Client: Which surface of the target does the binder cover?

Consultant: The target is a DNA-binding helix-turn-helix protein from Lentilactobacillus, possibly one domain of it. The binder, an antibody Fv, covers a helix near its N-terminus and the neighboring C-terminal tail. All structures and binding effects here are computed, not measured.

Client: The target sequence is: MEKISLNEVLAENILIRSQRLGLNLTGLIKKSGLSRNSLSYIRNGHARKIAFLTLEKIAQALECEPYELLKPVDF

The starting antibody is: VH: EVQLVESGGGLVQPGRSLRLSCAASGFTFREHNMHWVRQAPGKGLEWVSGISFFGFRKGYADSVKGRFTISRDNAKNSLYLQMNSLRAEDTALYYCAKDRNYGPDSRHVFDVWGQGTMVTVSS VL: DIQMTQSPSSVSASVGDRVTITCRATQGIGKGLAWYQQKPGKAPKLLIYAADNLESGVPSRFSGSGSGTDFTLTISSLQPEDFATYYCQQSDYVPLTFGGGTKVEIK

Structure prediction before any mutation:
Amino acid sequence: MEKISLNEVLAENILIRSQRLGLNLTGLIKKSGLSRNSLSYIRNGHARKIAFLTLEKIAQALECEPYELLKPVDF
Amino acid sequence: EVQLVESGGGLVQPGRSLRLSCAASGFTFREHNMHWVRQAPGKGLEWVSGISFFGFRKGYADSVKGRFTISRDNAKNSLYLQMNSLRAEDTALYYCAKDRNYGPDSRHVFDVWGQGTMVTVSS
Amino acid sequence: DIQMTQSPSSVSASVGDRVTITCRATQGIGKGLAWYQQKPGKAPKLLIYAADNLESGVPSRFSGSGSGTDFTLTISSLQPEDFATYYCQQSDYVPLTFGGGTKVEIK
Repeated sequence: MEKISLNEVLAENILIRSQRLGLNLTGLIKKSGLSRNSLSYIRNGHARKIAFLTLEKIAQALECEPYELLKPVDF
Repeated sequence: EVQLVESGGGLVQPGRSLRLSCAASGFTFREHNMHWVRQAPGKGLEWVSGISFFGFRKGYADSVKGRFTISRDNAKNSLYLQMNSLRAEDTALYYCAKDRNYGPDSRHVFDVWGQGTMVTVSS
Repeated sequence: DIQMTQSPSSVSASVGDRVTITCRATQGIGKGLAWYQQKPGKAPKLLIYAADNLESGVPSRFSGSGSGTDFTLTISSLQPEDFATYYCQQSDYVPLTFGGGTKVEIK
């Protein structure tokens, strides 16, 4: 049985969805309005907490619903 | 220089196990999907397995499902393939492959390959 | 599963010839196709990704075209170093699948 780490699921979603849209970190910063440090930390799987507004900003930038970022993307 | 170095191959009897390793260098390992691709002597290429950035998503060819397990250790820049219940048809050169990841038009393209490690399954 | 069919399985050609290799998918794959070159005793080398994008360092005599189900790799003027086996690979649907290969040989 494989345990799910939500911070790493979120990080994978961000990386995969950014790659599909052709967004690098700089593009994601601009589109989301989040700081480089914050996005870097979340994107590397290090974040232990995330504000609802932060999740919404990431989802908007990645053109998906916030809940989709917490569900593993098919390989 | 991007480098992938496979190890752990050898000659084993059917039913036995082997564990392959791939040491990666020259790129940010945790930002790339990684794959195993095999080639039986004198035959074509066959995708075996792939693993996502943090290992939550894995894929397997039907021929190896339930017998092979892919894993990665991002702290060690290493990819692994645990091969159980080996059969003669698993005999092949096993390549470690780096996924390019990028692009709206492609999902899994292998831009760097190792030189492979030979697995021979024979009585 | 998406099967990839390459034609021809082999071709004999001379230096300077134009060589065309085709690859057909059993289902539409958009532009999700890559081409690899493999020389004896060596690992495969990526030539083309996303159907028509040339990988860095690959000579411009190589080109790719197609979308959907039908794809083509073209070598405009065959060089001695191009005698090899070529594989297509669909890149978008698990399980990932390769074509059977096309061996390009000296005439």

Numbering runs sequentially along each chain. Residues labelled heavy-chain or light-chain are the binder's, and all others are the target's.

Tell me whether heavy-chain Arg107→Ser leaves binding better or worse. The arginine hydrogen-bonds to the backbone of Asp74 and Phe75, close to the like-charged Arg20.

Consultant: Worse, by prediction, with no reliable placement on the target. Serine may lack the length and positive charge that suit the acidic tail.

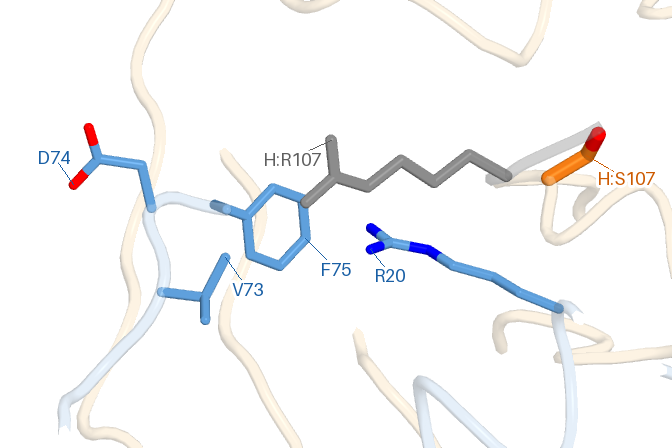
Heavy-chain Arg107→Ser near Arg20, Asp74 and Phe75, with the old side chain gray, the new one orange and target residues blue. Throughout, dashed lines are the polar contacts of just the one model drawn; some don't hold up in repeat predictions, and the text doesn't count them.

Client: What does heavy-chain Ser52→Thr + Arg57→Pro + Tyr102→Ser do? The serine hydrogen-bonds to Glu12, the arginine salt-bridges to Asp74, both touch Phe75, and the tyrosine grazes Gln19.

Consultant: Nothing notable; predicted binding holds steady. Threonine keeps the hydrogen bond and adds Ile16, proline meets Val73 and Phe75, and the new serine makes no lasting contact. The salt bridge seems dispensable. The starting design stays.

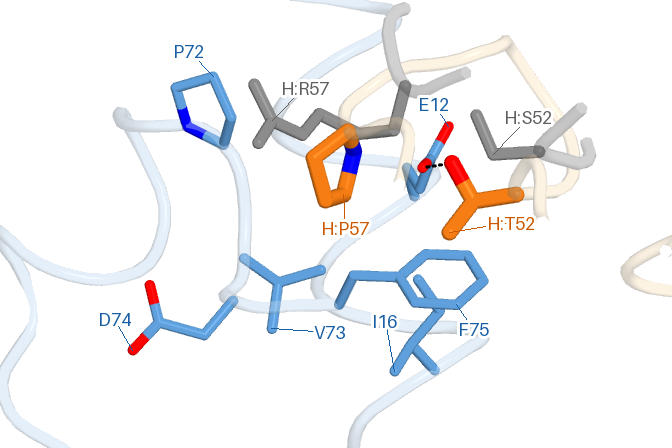
Heavy-chain Ser52→Thr + Arg57→Pro near Glu12, Ile16, Asp74 and Phe75.

Client: In which direction does heavy-chain Phe53→Arg + Asn101→Asp + Tyr102→His push binding? The phenylalanine rests against Glu12, Leu15 and Ile16, and the others touch Gln19.

Consultant: Downward, in the prediction, and the pose is uncertain. Putting a charge against greasy Leu15 and Ile16 may hurt, though any of the three could be responsible.

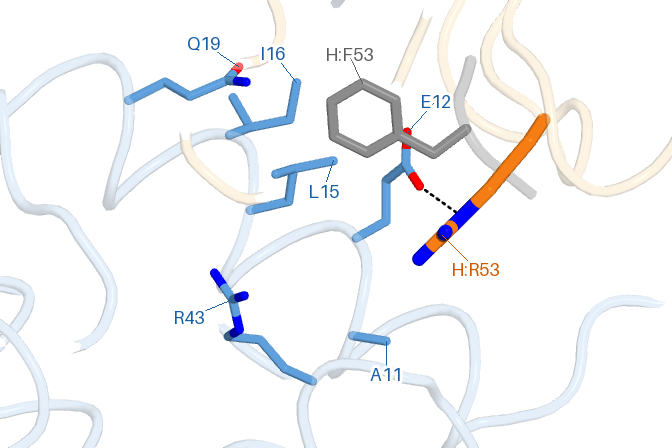
Heavy-chain Phe53→Arg near Glu12, Leu15 and Ile16.

Client: Is heavy-chain Gly50→Ala + Ser52→Val better or worse? The glycine skims Phe75, and the serine bonds to Glu12.

Consultant: Predicted worse, with no dependable pose. Valine resembles threonine in shape but lacks its hydroxyl, so the Glu12 bond may matter. Alanine could also crowd Phe75.

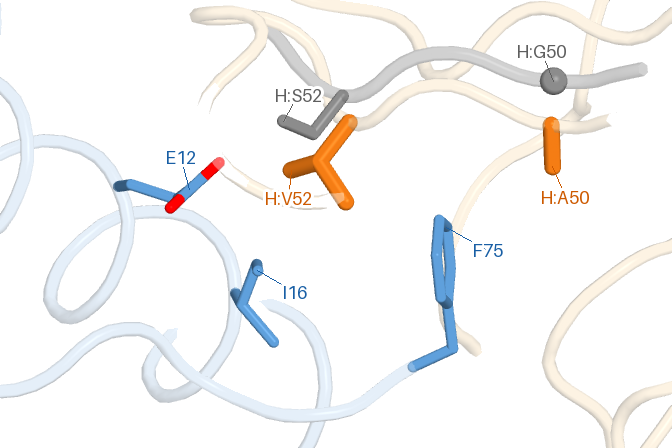
Heavy-chain Gly50→Ala + Ser52→Val near Glu12 and Phe75.

Client: What does heavy-chain Arg57→Gln + light-chain Tyr93→Arg do? The original arginine engages Asp74 and Phe75, while the tyrosine has no stable contact.

Consultant: It strengthens predicted binding, giving the best design so far. Glutamine lies along Val73, Asp74 and Phe75, and the new arginine holds no contact. Heavy-chain Arg30 now reaches Asn44, and heavy-chain Pro104 reaches Arg20. The fit may have shifted, but neither replacement can take sole credit.

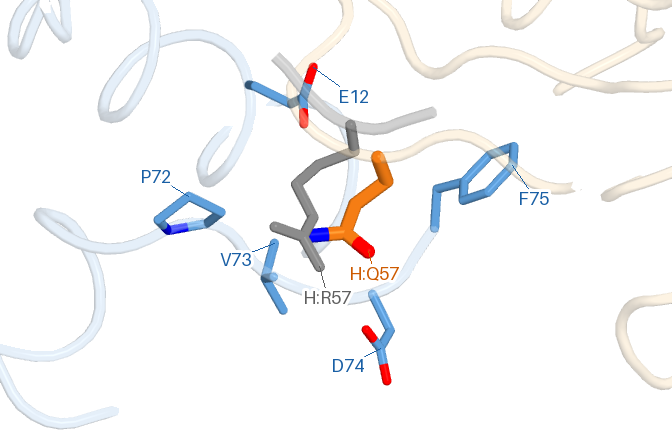
Heavy-chain Arg57→Gln near Val73, Asp74 and Phe75.

Client: Which way does heavy-chain Arg30→Ser + Phe54→His + Pro104→Asp push binding? The arginine touches Asn44, the proline touches Arg20, and the phenylalanine covers Glu8, Ala11 and Glu12.

Consultant: Downward, as computed, and no convincing pose emerges. Histidine may be too polar for that patch of helix, but the effects cannot be separated.

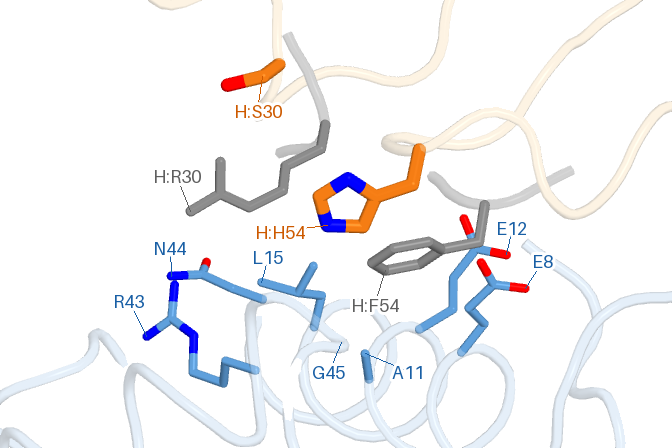
Heavy-chain Arg30→Ser + Phe54→His near Glu8, Ala11, Glu12 and Asn44.

Client: Does heavy-chain Phe54→Met + Arg107→Asn beat the best design so far? The phenylalanine covers that same patch, and the arginine now contacts Gln19 and Phe75.

Consultant: No, it is predicted to bind worse, and its placement is unclear. Methionine lacks a flat ring and asparagine is short and neutral; either could explain it.

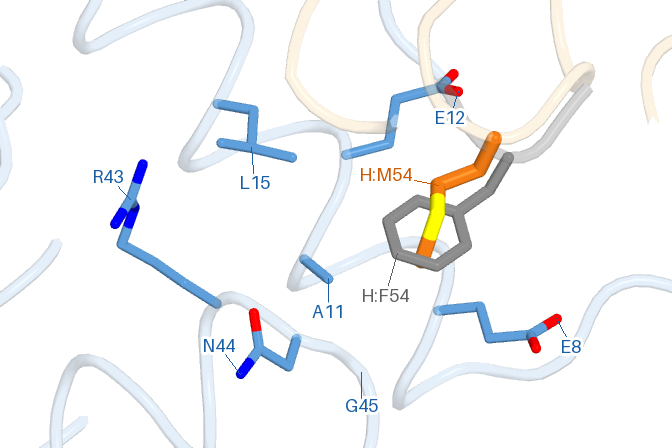
Heavy-chain Phe54→Met near Glu8, Ala11 and Glu12.

Client: What does heavy-chain Gly50→Tyr + Ser52→Val do, at those positions beside Phe75 and Glu12?

Consultant: It greatly weakens predicted binding, leaving no trustworthy pose. Valine again removes the hydroxyl, and the steeper fall than with alanine suggests little room near Phe75.

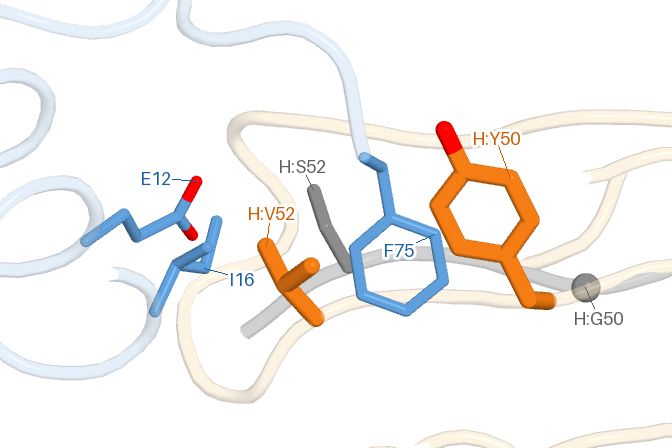
Heavy-chain Gly50→Tyr + Ser52→Val near Glu12 and Phe75.

Client: Where does heavy-chain Arg30→Asn push binding? The arginine leans on Asn44.

Consultant: Nowhere; the prediction stays put, and the replacement is not kept. Asparagine only brushes Leu15 and Asn44, so this edge apparently needs no arginine.

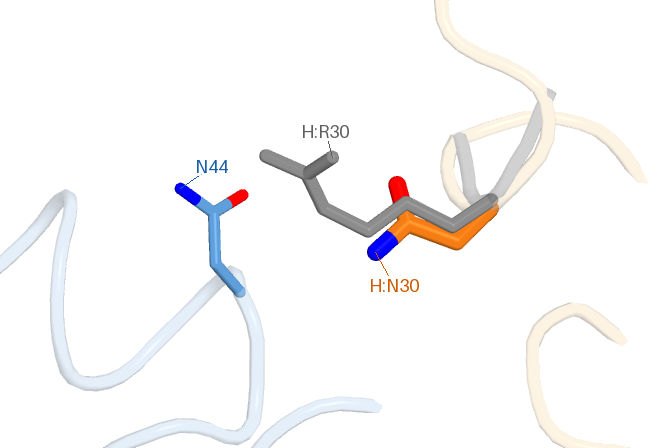
Heavy-chain Arg30→Asn near Asn44.

Client: Is heavy-chain Phe56→Leu better or worse? The ring touches Glu8, Val9, Glu12 and Pro72.

Consultant: Neither; modelled binding looks about equal, so phenylalanine stays. Leucine retains just Val9 and Glu12, suggesting that a smaller hydrophobic group suffices.

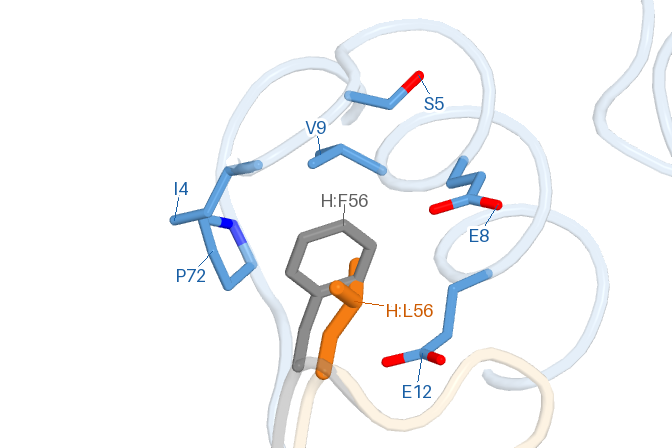
Heavy-chain Phe56→Leu near Glu8, Val9, Glu12 and Pro72.

Client: What does heavy-chain Gly103→Pro do? The glycine lightly touches Gln19 and Gly22.

Consultant: Nothing notable in the prediction, so glycine stays. Proline makes no firm contact, although heavy-chain Pro104 picks up Gln19. The loop seems to tolerate stiffening here.

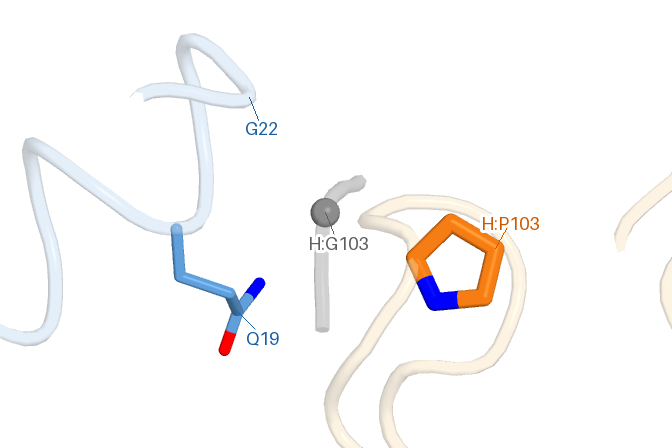
Heavy-chain Gly103→Pro near Gln19 and Gly22.

Client: In which direction does heavy-chain Asn101→Gly push binding? The asparagine now just grazes Gln19.

Consultant: Sharply upward, by prediction, and it becomes the best design so far. Glycine also only grazes Gln19, but heavy-chain Glu31 gains a backbone hydrogen bond to that residue, heavy-chain Phe54 reaches Leu15, and heavy-chain Tyr102 reaches Ile16. Removing the side chain probably lets the loops settle against the helix, outweighing a few lost contacts.

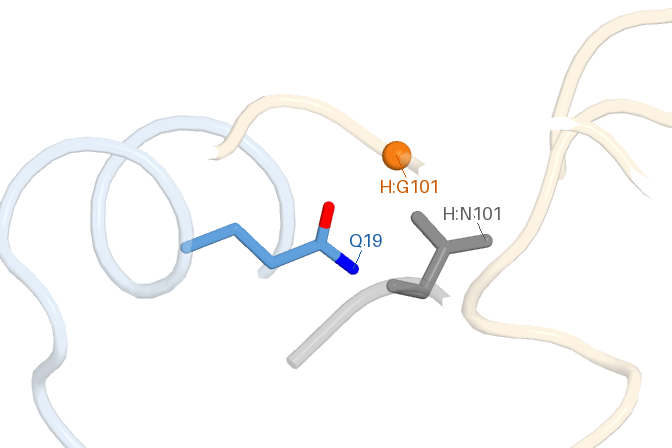
Heavy-chain Asn101→Gly near Gln19.

Client: Tell me how heavy-chain Phe56→Val + light-chain Val94→Leu compares. The phenylalanine touches Ser5, Glu8, Val9 and Glu12, and the original valine touches Phe75.

Consultant: Predicted better, so both carry forward. The new valine contacts Glu8, Val9, Glu12 and Pro72, with its backbone bonding to Glu12. Leucine keeps Phe75, and heavy-chain Lys58 gains a salt bridge to Glu2. The pair may allow closer seating.

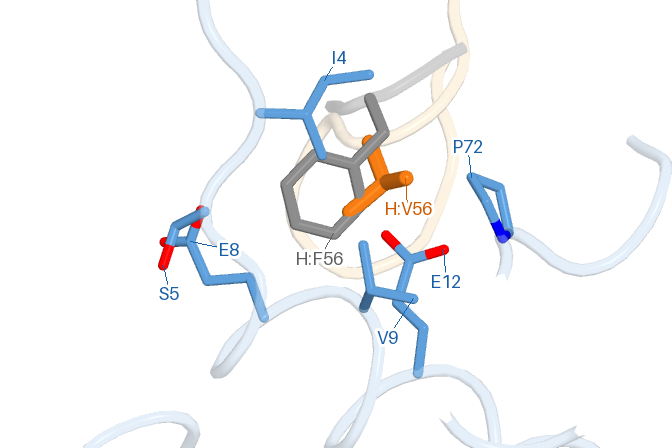
Heavy-chain Phe56→Val near Glu8, Val9, Glu12 and Pro72.

Client: What does heavy-chain Arg30→His + Tyr102→Leu do? The arginine hydrogen-bonds to Asn44 near the positive Arg43. The tyrosine lies against Ile16, with a backbone bond to Gln19.

Consultant: It weakens predicted binding. Histidine keeps the Asn44 bond, but leucine trades both tyrosine contacts for Leu15, and heavy-chain Glu31 loses Leu15 and Gln19. Losing the ring is the likelier cause.

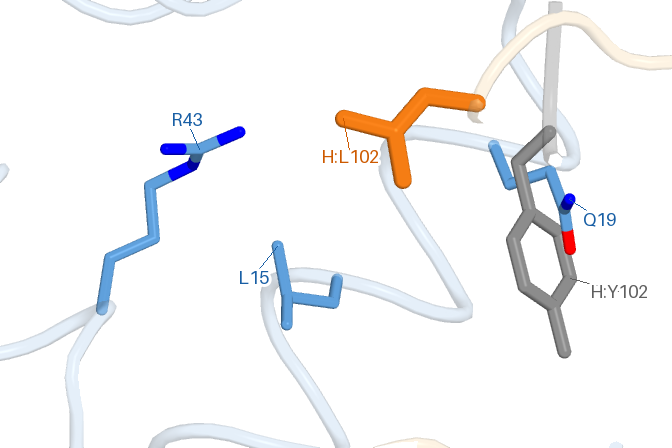
Heavy-chain Tyr102→Leu near Leu15 and Gln19, with the old binder overlaid on the new pose.

Client: Which way does heavy-chain Ile51→Phe + Tyr102→Leu + Arg107→Trp push binding? The isoleucine skims Phe75, the tyrosine holds Ile16 and Gln19, and the arginine bonds to Phe75's backbone.

Consultant: Steeply downward, as modelled. The pose shifts: tryptophan contacts Ile16, Gln19 and Phe75, leucine scarcely reaches Gln19, and phenylalanine still only skims Phe75. Heavy-chain Glu31 again loses its contacts. The added bulk may displace the loops.

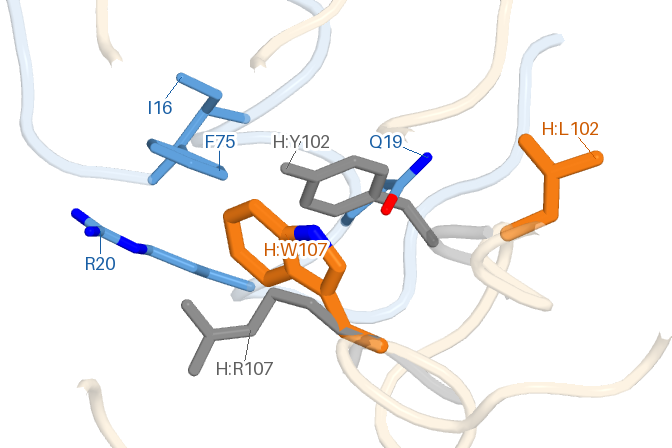
Heavy-chain Tyr102→Leu + Arg107→Trp near Ile16, Gln19 and Phe75, with the old binder overlaid on the new pose.

Client: Is heavy-chain Lys58→Trp + Tyr102→Trp better or worse? The lysine pairs with Glu2, and the tyrosine with Ile16 and Gln19.

Consultant: Far worse, by prediction, with no credible pose. One tryptophan removes a charge partner for Glu2, and the other may be too large for its site.

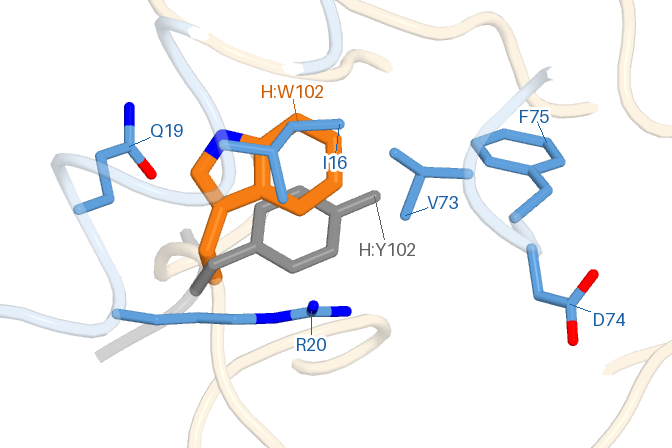
Heavy-chain Tyr102→Trp near Ile16 and Gln19, with the variant overlaid on the earlier pose.

Client: What does heavy-chain Arg30→His + Arg107→Lys + light-chain Ser91→Thr do? The first arginine bonds to Asn44 near Arg43, the second bonds to Phe75, and the serine has no steady partner.

Consultant: It strengthens predicted binding, and all three are kept. Histidine retains Asn44, perhaps easing repulsion from Arg43, and heavy-chain Phe53 gains a backbone bond to Glu12. Lysine preserves the charge, but neither it nor threonine holds a contact, so contacts explain the gain only partly.

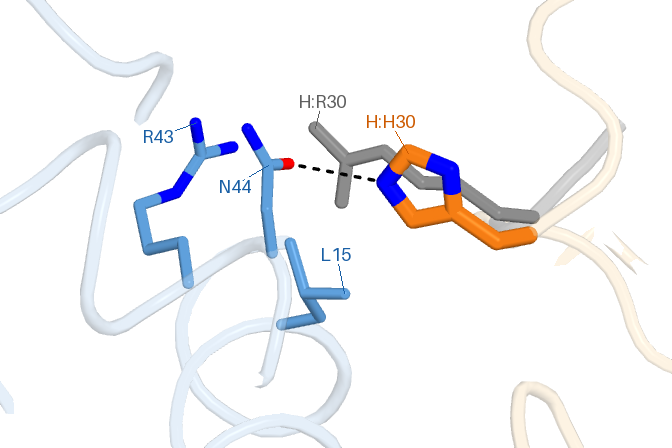
Heavy-chain Arg30→His near Arg43 and Asn44.

Client: In which direction does heavy-chain Val56→Glu + Gly103→Phe push binding? The valine touches Glu8, Val9, Glu12 and Pro72, and the glycine brushes Gln19 and Arg20.

Consultant: Downward, in the prediction. Glutamate bonds to Ser5's backbone but sits near the like-charged Glu8, while phenylalanine touches Gly22. Heavy-chain Phe53 and Gln57 lose hydrogen bonds to Glu12 and Val73, respectively. Repulsion is plausible, though the new ring may contribute.

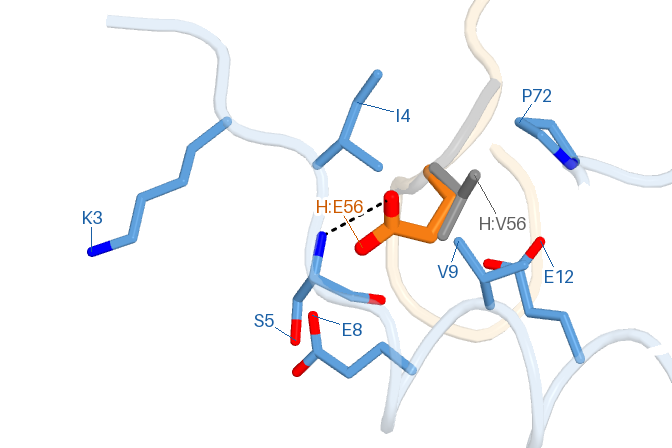
Heavy-chain Val56→Glu near Ser5, Glu8, Val9 and Glu12.

Client: Which candidate is best overall?

Consultant: The one combining heavy-chain Arg30→His + Phe56→Val + Arg57→Gln + Asn101→Gly + Arg107→Lys with light-chain Ser91→Thr + Tyr93→Arg + Val94→Leu. It has a confidently modelled interface and is predicted to bind far better than the start.

Its sequence is: VH: EVQLVESGGGLVQPGRSLRLSCAASGFTFHEHNMHWVRQAPGKGLEWVSGISFFGVQKGYADSVKGRFTISRDNAKNSLYLQMNSLRAEDTALYYCAKDRGYGPDSKHVFDVWGQGTMVTVSS VL: DIQMTQSPSSVSASVGDRVTITCRATQGIGKGLAWYQQKPGKAPKLLIYAADNLESGVPSRFSGSGSGTDFTLTISSLQPEDFATYYCQQTDRLPLTFGGGTKVEIK

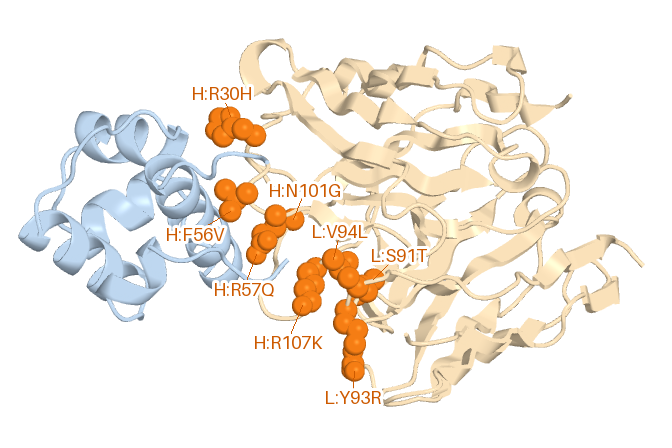
The final complex, with the target pale blue, the binder pale orange and side chains that differ from the start as orange spheres.

Client: What does this target want from a binder?

Consultant: The predictions favor a close fit around Glu12, with a small hydroxyl side chain at heavy-chain 52 and backbone bonds from heavy-chain 53 to 56. They favor aromatic heavy-chain Phe53, Phe54 and Tyr102 along the helix, a modest hydrophobic residue at heavy-chain 56 and, most clearly, glycine at heavy-chain 101.

In the favored design, heavy-chain Asn33, Gln57 and His108 and light-chain Leu94 surround Phe75. At the edges, heavy-chain Lys58 pairs with Glu2, heavy-chain Glu31 with Arg43, and heavy-chain His30 with Asn44.

Mostly on the evidence of combined replacements, the predictions disfavor bulk at heavy-chain 50, negative charge near Glu8, replacing those three aromatics in the final design, and losing the long positive side chain at heavy-chain 107.